The target is a CopG family ribbon-helix-helix protein from the TACK group, possibly just one domain of it: MANGKVKVTLNIDEDVIKKSEKILKEKNIPRSRIVESFLHYVGDPHLYCFSCGEKFYVSKAKVCPKCSFVKCTKCKNCSCKLTEQTSGAVFYMRKVYEDLIGGRVK

The starting binder is a nanobody: QVQLQESGGGLVQPGGSLRLSCAASGSTFSTYIMGWYRQAPGKQRELVAAIASNGRAFYADSVKGRFTISRDNAKNTVYLQMNSLKPEDTAVYYCTAESMKDLPNYWGQGTQVTVSS

In silico complex, binder last:
């Protein structure tokens, strides 16, 4: 049903709009679609398991008490068996998400 | 649920050393990735170091070889040993506790480190 949409007004820095709109137009991505997809993701975040490739929702996963990373809901792997390099990659990739949610992107 | 208190900041000459401490209150310290961020005037906060509950550590390139992060899970405390300090290390240093599952992360109030002659 198309009738579930609402209109919202956003107050966004002019330079941010100019830079992002150029890229979105080049890629044929509607602004409303990217905003909606991000908000949907924020409401129920997911990850892909590095070991088995399973897509799983963070809300249904447990934290490993030994390494502090989440466990895959299917294979139960966390970062304990990963190399330091791979564990670092997982850790640093999450920093982008944390910056987005925390409003630390400038 | 987690409260963090930094200590150990101060004034030090270039080439000197400081050891920062961060005491955490909360029953879940051992499951968090503990970390240190810093913010210099006019700059964004940046990750300095982080340490997982199993002792695996992650460092910013700018501090590798000079800074060492460690944790004592029995005392709910994380440390940052800062050696060979440079003027560009001058910043407010913040302790953090984070879970790979949840946001937002927990932050301390910060402790000032000043490296100057």
């Amino acid at each position: 049903m198309a009738n579930g949409k609402v209109k919202v007004t956003l107050n966004i820095d002019e330079d941010v709009i100019k830079k992002s709109e150029k890229i979105l137009k080049e890629k044929n991505i509607p602004r409303s679609r990217i905003v909606e997809s991000f908000l949907h993701y924020v409401g129920d975040p997911h990850l892909y398991c590095f070991s088995c490739g399973e897509k799983f929702y963070v809300s249904k996963a447990k934290v490993c008490p030994k390494c502090s990373f989440v466990k895959c809901t299917k294979c139960k792997n966390c970062s304990c068996k990963l190399t330091e390099q791979t564990s670092g990659a997982v850790f640093y990739m999450r920093k982008v998400y944390e910056d987005l949610i925390g409003g630390r992107v400038k | 649920q987690v409260q963090l208190q930094e200590s150990g900041g101060g004034l030090v000459q270039p080439g000197g050393s400081l050891r920062l401490s961060c005491a955490a209150s909360g029953s879940t310290f051992s499951t968090y990735i503990m970390g240190w961020y810093r913010q210099a005037p006019g700059k964004q906060r940046e990750l300095v170091a982080a340490i997982a509950s199993n002792g695996r550590a992650f460092y910013a390139d700018s501090v590798k070889g000079r800074f060492t992060i460690s944790r004592d899970n029995a005392k709910n405390t994380v440390y940052l040993q800062m050696n060979s300090l440079k003027p560009e290390d001058t910043a407010v240093y913040y302790c953090t506790a984070e879970s790979m599952k949840d946001l937002p992360n927990y932050w301390g109030q910060g402790t000032q480190v000043t490296v100057s002659s």

The site includes a target loop around Pro65 to Phe69 and a helical face carrying Ser87, Phe91, Arg94, Lys95 and Glu98. Numbering runs sequentially along each chain. All structures and outcomes here are computational predictions, a model's plausible guesses rather than measured results.

## Position 56

Problem: Arg56, in the binder's CDR2, rests against target Glu84 and hydrogen-bonds to Ser87 and the backbone of Ser79 and Leu82. What happens if we swap arginine 56 to asparagine?

Solution: The candidate is less likely to bind, by the model, and cannot be placed reliably. Asparagine may be too short to reach this patch.

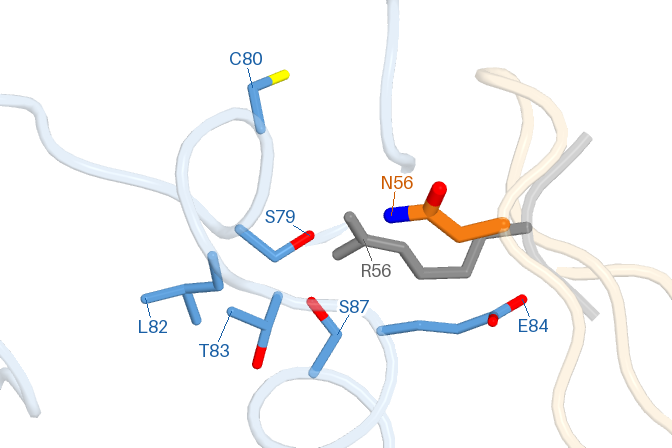
Arginine 56 to asparagine near target Glu84 and Ser87, with the old side chain gray, the new one orange and target residues blue. Throughout, dashed lines are the polar contacts of just the one model drawn; only those that persist from model to model count as bonds in the text.

## Position 31

Problem: The binder's Thr31, in CDR1, touches target Pro65 and bonds through its backbone to Ser68. How does threonine 31 to leucine fare?

Solution: The model finds binding more likely, making this the current lead. Leu31 reaches target Val63 as well as Pro65, probably a good match of nonpolar surfaces. Binder Ser30 now supplies the backbone bond to Ser68.

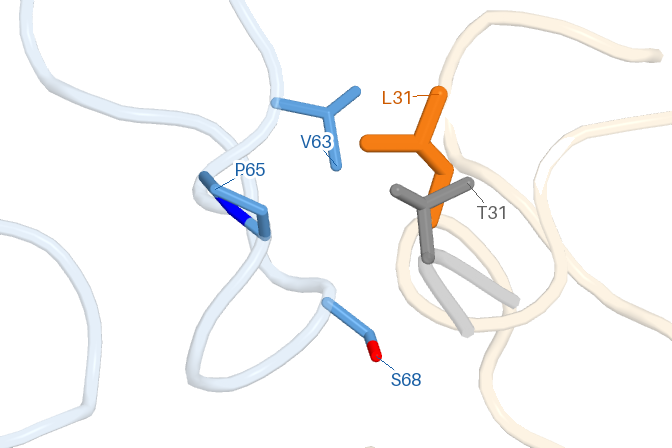
Threonine 31 to leucine beside target Val63, Pro65 and Ser68.

## Positions 54, 100 and 103

Problem: Binder Asn54 shares a backbone hydrogen bond with target Lys66. In CDR3, Met100 touches target Val70 and Arg94, while Leu103 touches Tyr97 and Ile101. What about asparagine 54 to tyrosine, methionine 100 to isoleucine and leucine 103 to phenylalanine?

Solution: Predicted binding becomes far less likely. Ile100 and Phe103 find extra neighbors, but backbone bonds to target Lys66 and Arg94 disappear. Those losses may outweigh the packing, though no single swap can be blamed.

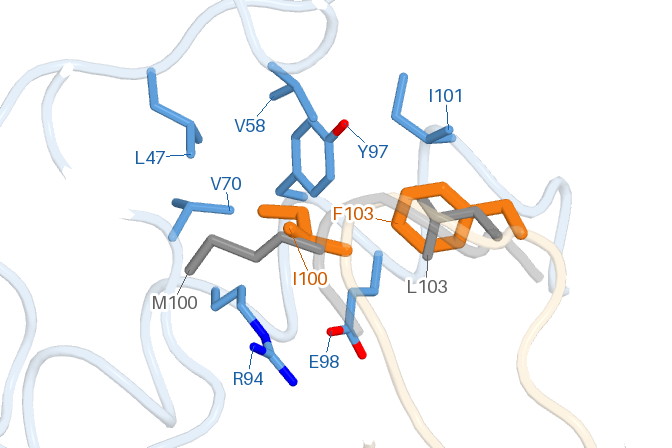
Methionine 100 to isoleucine and leucine 103 to phenylalanine near target Arg94, Tyr97 and Ile101.

## Position 30

Problem: Binder Ser30 lies against target Pro65, its backbone bonded to Ser68. What does serine 30 to arginine do?

Solution: By the model, the odds of binding hardly move, so serine stays. Arg30 adds a hydrogen bond to Pro65's backbone, perhaps worth little because water competes for it.

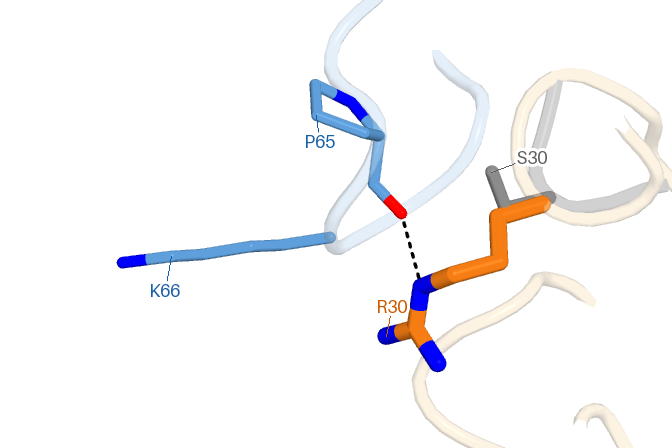
Serine 30 to arginine beside target Pro65 and Lys66.

## Positions 31, 53 and 59

Problem: Binder Leu31 covers target Val63 and Pro65, Ser53 hydrogen-bonds along the backbone from Pro65 to Ser68, and Tyr59 grazes Tyr92. What follows from leucine 31 to isoleucine, serine 53 to glutamine and tyrosine 59 to phenylalanine?

Solution: This combination is less likely to bind, by the model. Phe59 makes a backbone bond to target Tyr92, but Ile31 misses Pro65 and Gln53 loses most of serine's network. Glutamine may be too long for the loop, although its effect is not isolated.

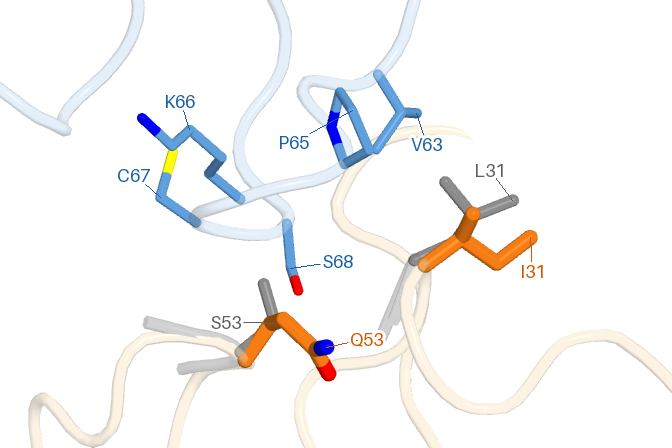
Serine 53 to glutamine and leucine 31 to isoleucine along target Val63 and Pro65 to Ser68.

## Positions 31, 58 and 99

Problem: Besides Leu31 on target Val63 and Pro65, the binder has Phe58 against Phe69, Ser87, Gly88 and Phe91, and Ser99 brushing Val63 and Arg94. What if we swap leucine 31 to threonine, phenylalanine 58 to tyrosine and serine 99 to valine?

Solution: The model rates binding far less likely and finds no dependable arrangement. Thr31 undoes the earlier gain, and tyrosine's hydroxyl may crowd a snug site, but the causes cannot be separated.

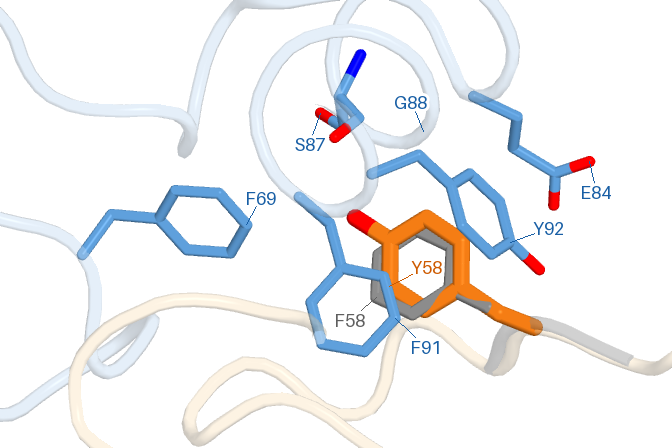
Phenylalanine 58 to tyrosine, laid onto the earlier pose, near target Phe69, Gly88 and Phe91.

## Position 98

Problem: The binder's Glu98, in CDR3, forms a salt bridge with target Lys95 while sitting near the target's own Glu98. How does glutamate 98 to aspartate compare?

Solution: It is less likely to bind, by the model. The shorter Asp98 loses the salt bridge yet remains near the like charge, apparently keeping the cost without the benefit.

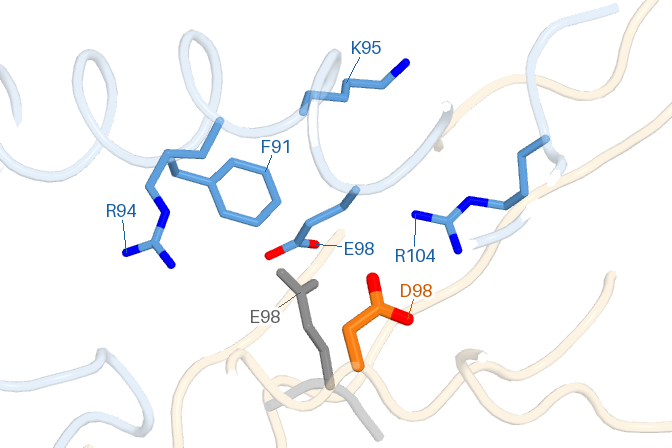
Glutamate 98 to aspartate near target Lys95 and Glu98.

## Position 56 again

Problem: Binder Arg56 still touches target Glu84 and bonds to Ser87 and the backbone of Ser79, Leu82 and Thr83. What about arginine 56 to histidine?

Solution: Binding is more likely, by the model, and this becomes the current lead. His56 gives up the backbone bonds but keeps Ser87 and nestles against Thr83 and Glu84. Binder Ala57 gains a backbone bond to target Glu84. The ring may fill space that asparagine could not, while letting the chains sit closer than arginine does.

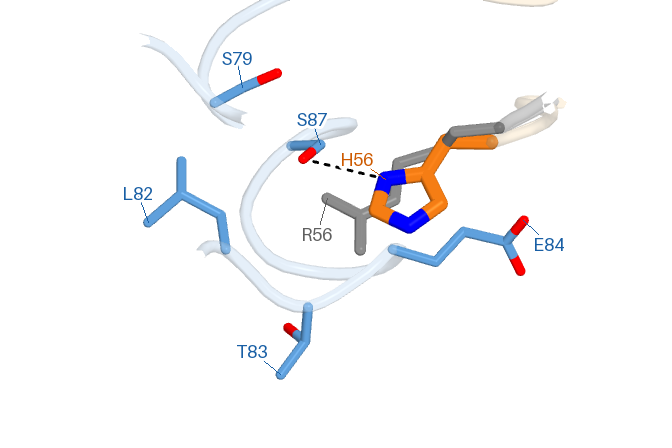
Arginine 56 to histidine near target Thr83, Glu84 and Ser87.

## Position 30 again

Problem: Binder Ser30 retains its contacts with target Pro65 and Ser68. With His56 in place, what does serine 30 to arginine do?

Solution: The predicted chance of binding is essentially unchanged, and serine remains. The extra bond to Pro65's backbone again seems to count for little.

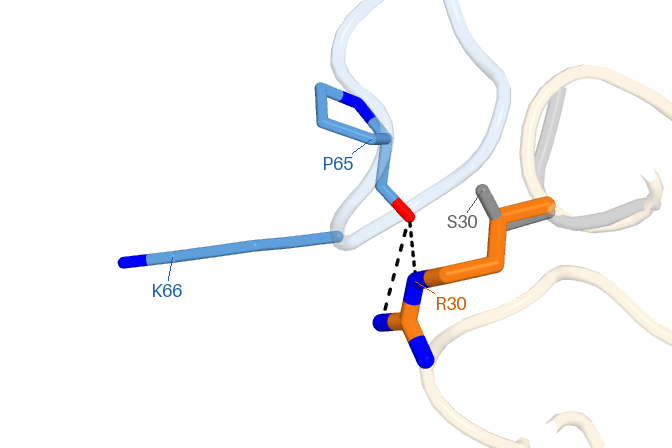
Serine 30 to arginine next to target Pro65 and Lys66.

## Position 33

Problem: Binder Ile33, in CDR1, sits against target Ser68, Phe69 and Phe91. How does isoleucine 33 to leucine fare?

Solution: The candidate is far less likely to bind, by the model. Leu33 keeps both aromatic partners but loses Ser68, and binder Phe58 slips off target Tyr92. These modest changes do not fully explain the drop, though isoleucine's branching may fit better.

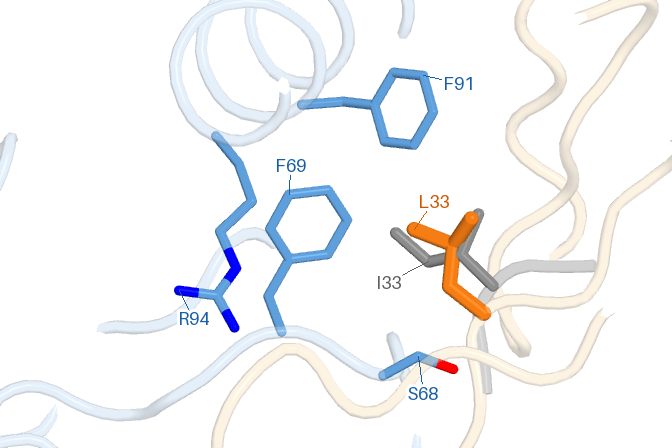
Isoleucine 33 to leucine near target Ser68, Phe69 and Phe91.

## Positions 30, 58 and 104

Problem: Binder Ser30 touches target Pro65, Phe58 contacts the patch around Phe91, and Pro104 touches Gly102. What comes of serine 30 to tyrosine, phenylalanine 58 to asparagine and proline 104 to histidine?

Solution: Binding looks far less likely to the model, which cannot settle on a placement. Losing the aromatic ring at 58 is a plausible but unproven cause.

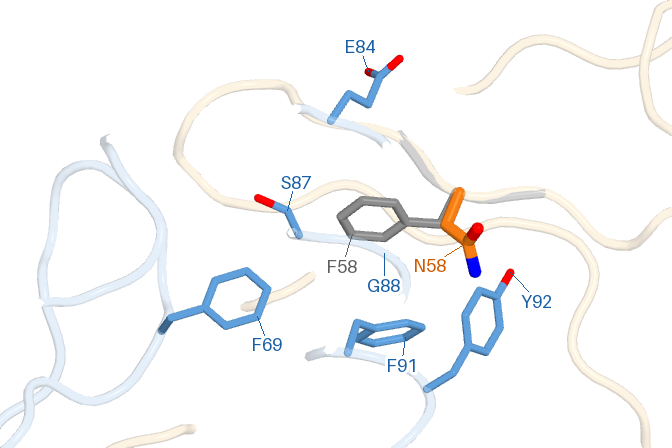
Phenylalanine 58 to asparagine, laid onto the earlier pose, near target Phe69, Phe91 and Tyr92.

## Position 54

Problem: Binder Asn54 pairs its backbone with target Lys66 and touches Cys67. What happens with asparagine 54 to tryptophan?

Solution: By the model, this candidate is far less likely to bind, with no trustworthy complex. The bulky ring may prevent the close approach that backbone pairing requires.

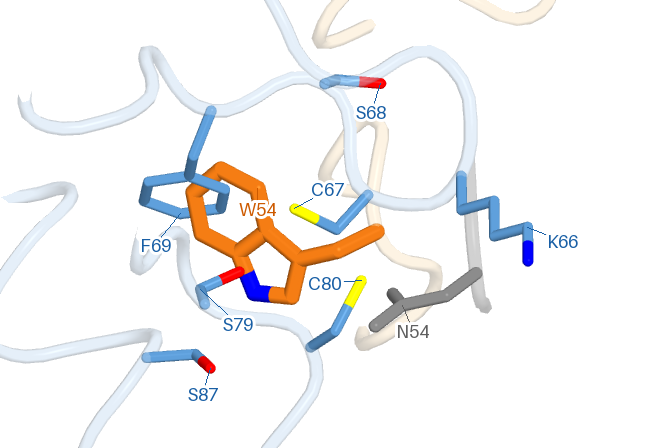
Asparagine 54 to tryptophan, laid onto the earlier pose, near target Lys66 and Cys67.

## Position 58

Problem: Binder Phe58 contacts target Phe69, Ser87, Gly88, Phe91 and Tyr92. How does phenylalanine 58 to histidine compare?

Solution: The model makes binding far less likely. His58 retains only Gly88 and Tyr92, suggesting that a smaller, polar ring poorly matches this greasy patch.

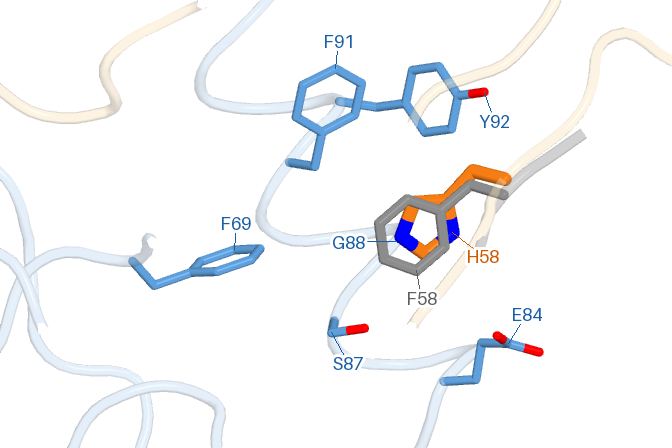
Phenylalanine 58 to histidine near target Phe69, Gly88, Phe91 and Tyr92.

## Positions 33, 54 and 59

Problem: Binder Ile33 touches target Ser68, Phe69 and Phe91, while Asn54 and Tyr59 make backbone bonds to Lys66 and Tyr92. What about isoleucine 33 to leucine, asparagine 54 to glutamine and tyrosine 59 to leucine?

Solution: Together they are less likely to bind, by the model. Both backbone bonds vanish, and Leu33 trades target Phe69 for Arg94. The contacts do not explain why this is milder than Leu33 alone.

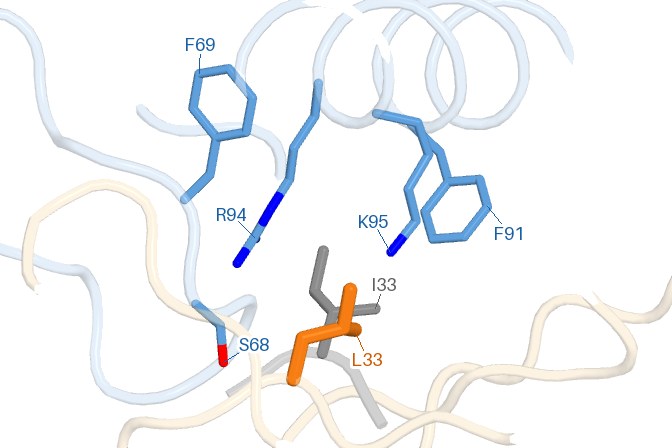
Isoleucine 33 to leucine near target Phe69, Phe91 and Arg94.

## Position 33 again

Problem: The current lead keeps Ile33 against target Ser68, Phe69 and Phe91. What does isoleucine 33 to arginine do?

Solution: Predicted binding is far less likely, and the placement is uncertain. A long, charged side chain probably fits badly here, especially near the target's positive Arg94.

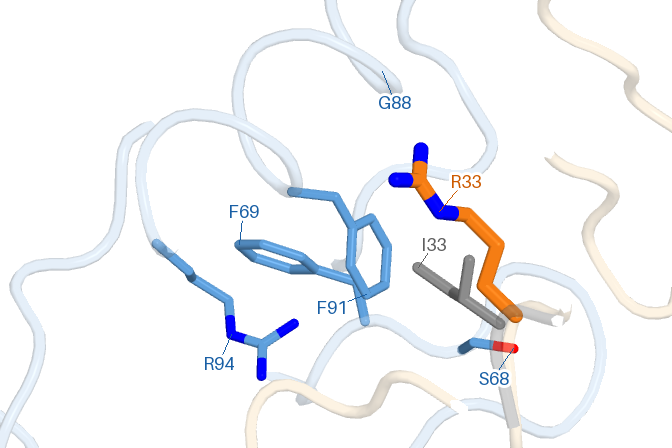
Isoleucine 33 to arginine near target Phe69, Phe91 and Arg94.

## Positions 98, 104 and 105

Problem: Binder Glu98 pairs with target Lys95 near the target's Glu98, Pro104 touches Gly102, and Asn105 hydrogen-bonds to that same target glutamate. What if we swap glutamate 98 to leucine, proline 104 to histidine and asparagine 105 to leucine?

Solution: The result is more likely to bind, by the model, and becomes the current lead. Both leucines rest on target Glu98, which His104 only skims, and Leu105 also meets Arg104. Removing repulsion and adding packing may outweigh the lost salt bridge, but the credit belongs to the set.

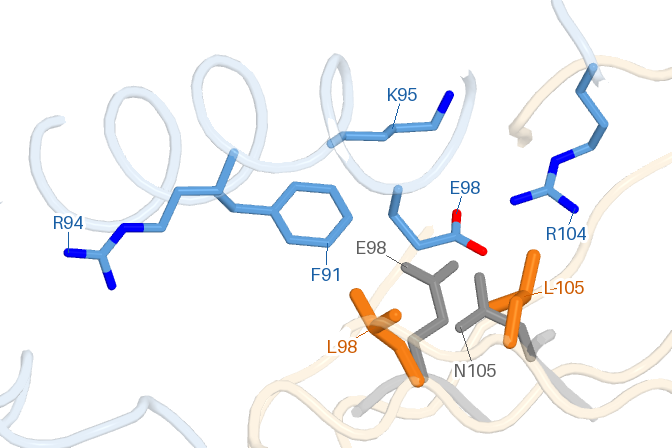
Glutamate 98 to leucine and asparagine 105 to leucine near target Lys95, Glu98 and Arg104.

## Position 105

Problem: Binder Leu105 lies against target Glu98 and Arg104. How does leucine 105 to tyrosine fare?

Solution: The model judges it less likely to bind, so leucine stays. Tyr105 keeps Glu98 but loses Arg104, perhaps because its rigid ring cannot meet both.

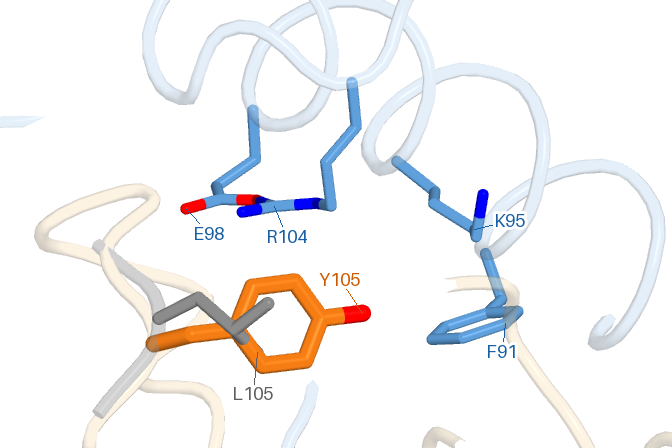
Leucine 105 to tyrosine near target Glu98 and Arg104.

## What this target wants

The best design carries Leu31, His56, Leu98, His104 and Leu105. By the model, it is far more likely to bind than the start, and its interface is predicted with confidence.

Its sequence is: QVQLQESGGGLVQPGGSLRLSCAASGSTFSLYIMGWYRQAPGKQRELVAAIASNGHAFYADSVKGRFTISRDNAKNTVYLQMNSLKPEDTAVYYCTALSMKDLHLYWGQGTQVTVSS

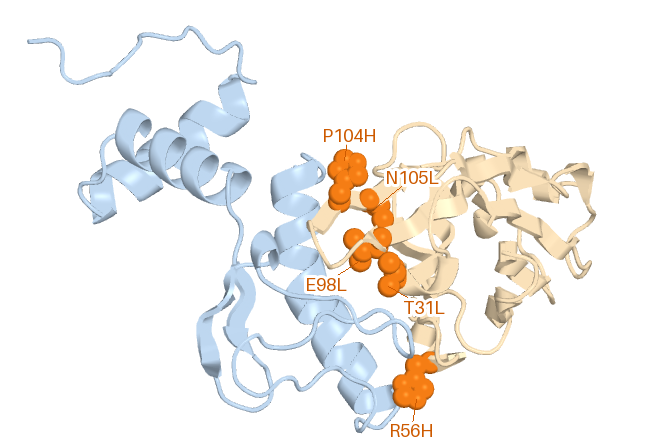
The final complex, with the target pale blue, the binder pale orange and changed side chains as orange spheres.

The predictions favor a nonpolar center, with binder Ile33 and Phe58 against target Phe69 and Phe91. Even similar replacements fare poorly there. Along the target's Pro65 loop, they favor leucine at binder position 31 and small polar residues at 53 and 54 that preserve hydrogen bonds to its backbone. Histidine at 56 suits target Glu84 and Ser87, while serine and arginine do about equally well at 30.

Around target Glu98, the predictions favor binder leucines at 98 and 105, tested together with His104. They argue against bulk at 54, charge at 33, a polar ring at 58, asparagine at 56, tyrosine at 105, and an acid at 98 that cannot reach target Lys95.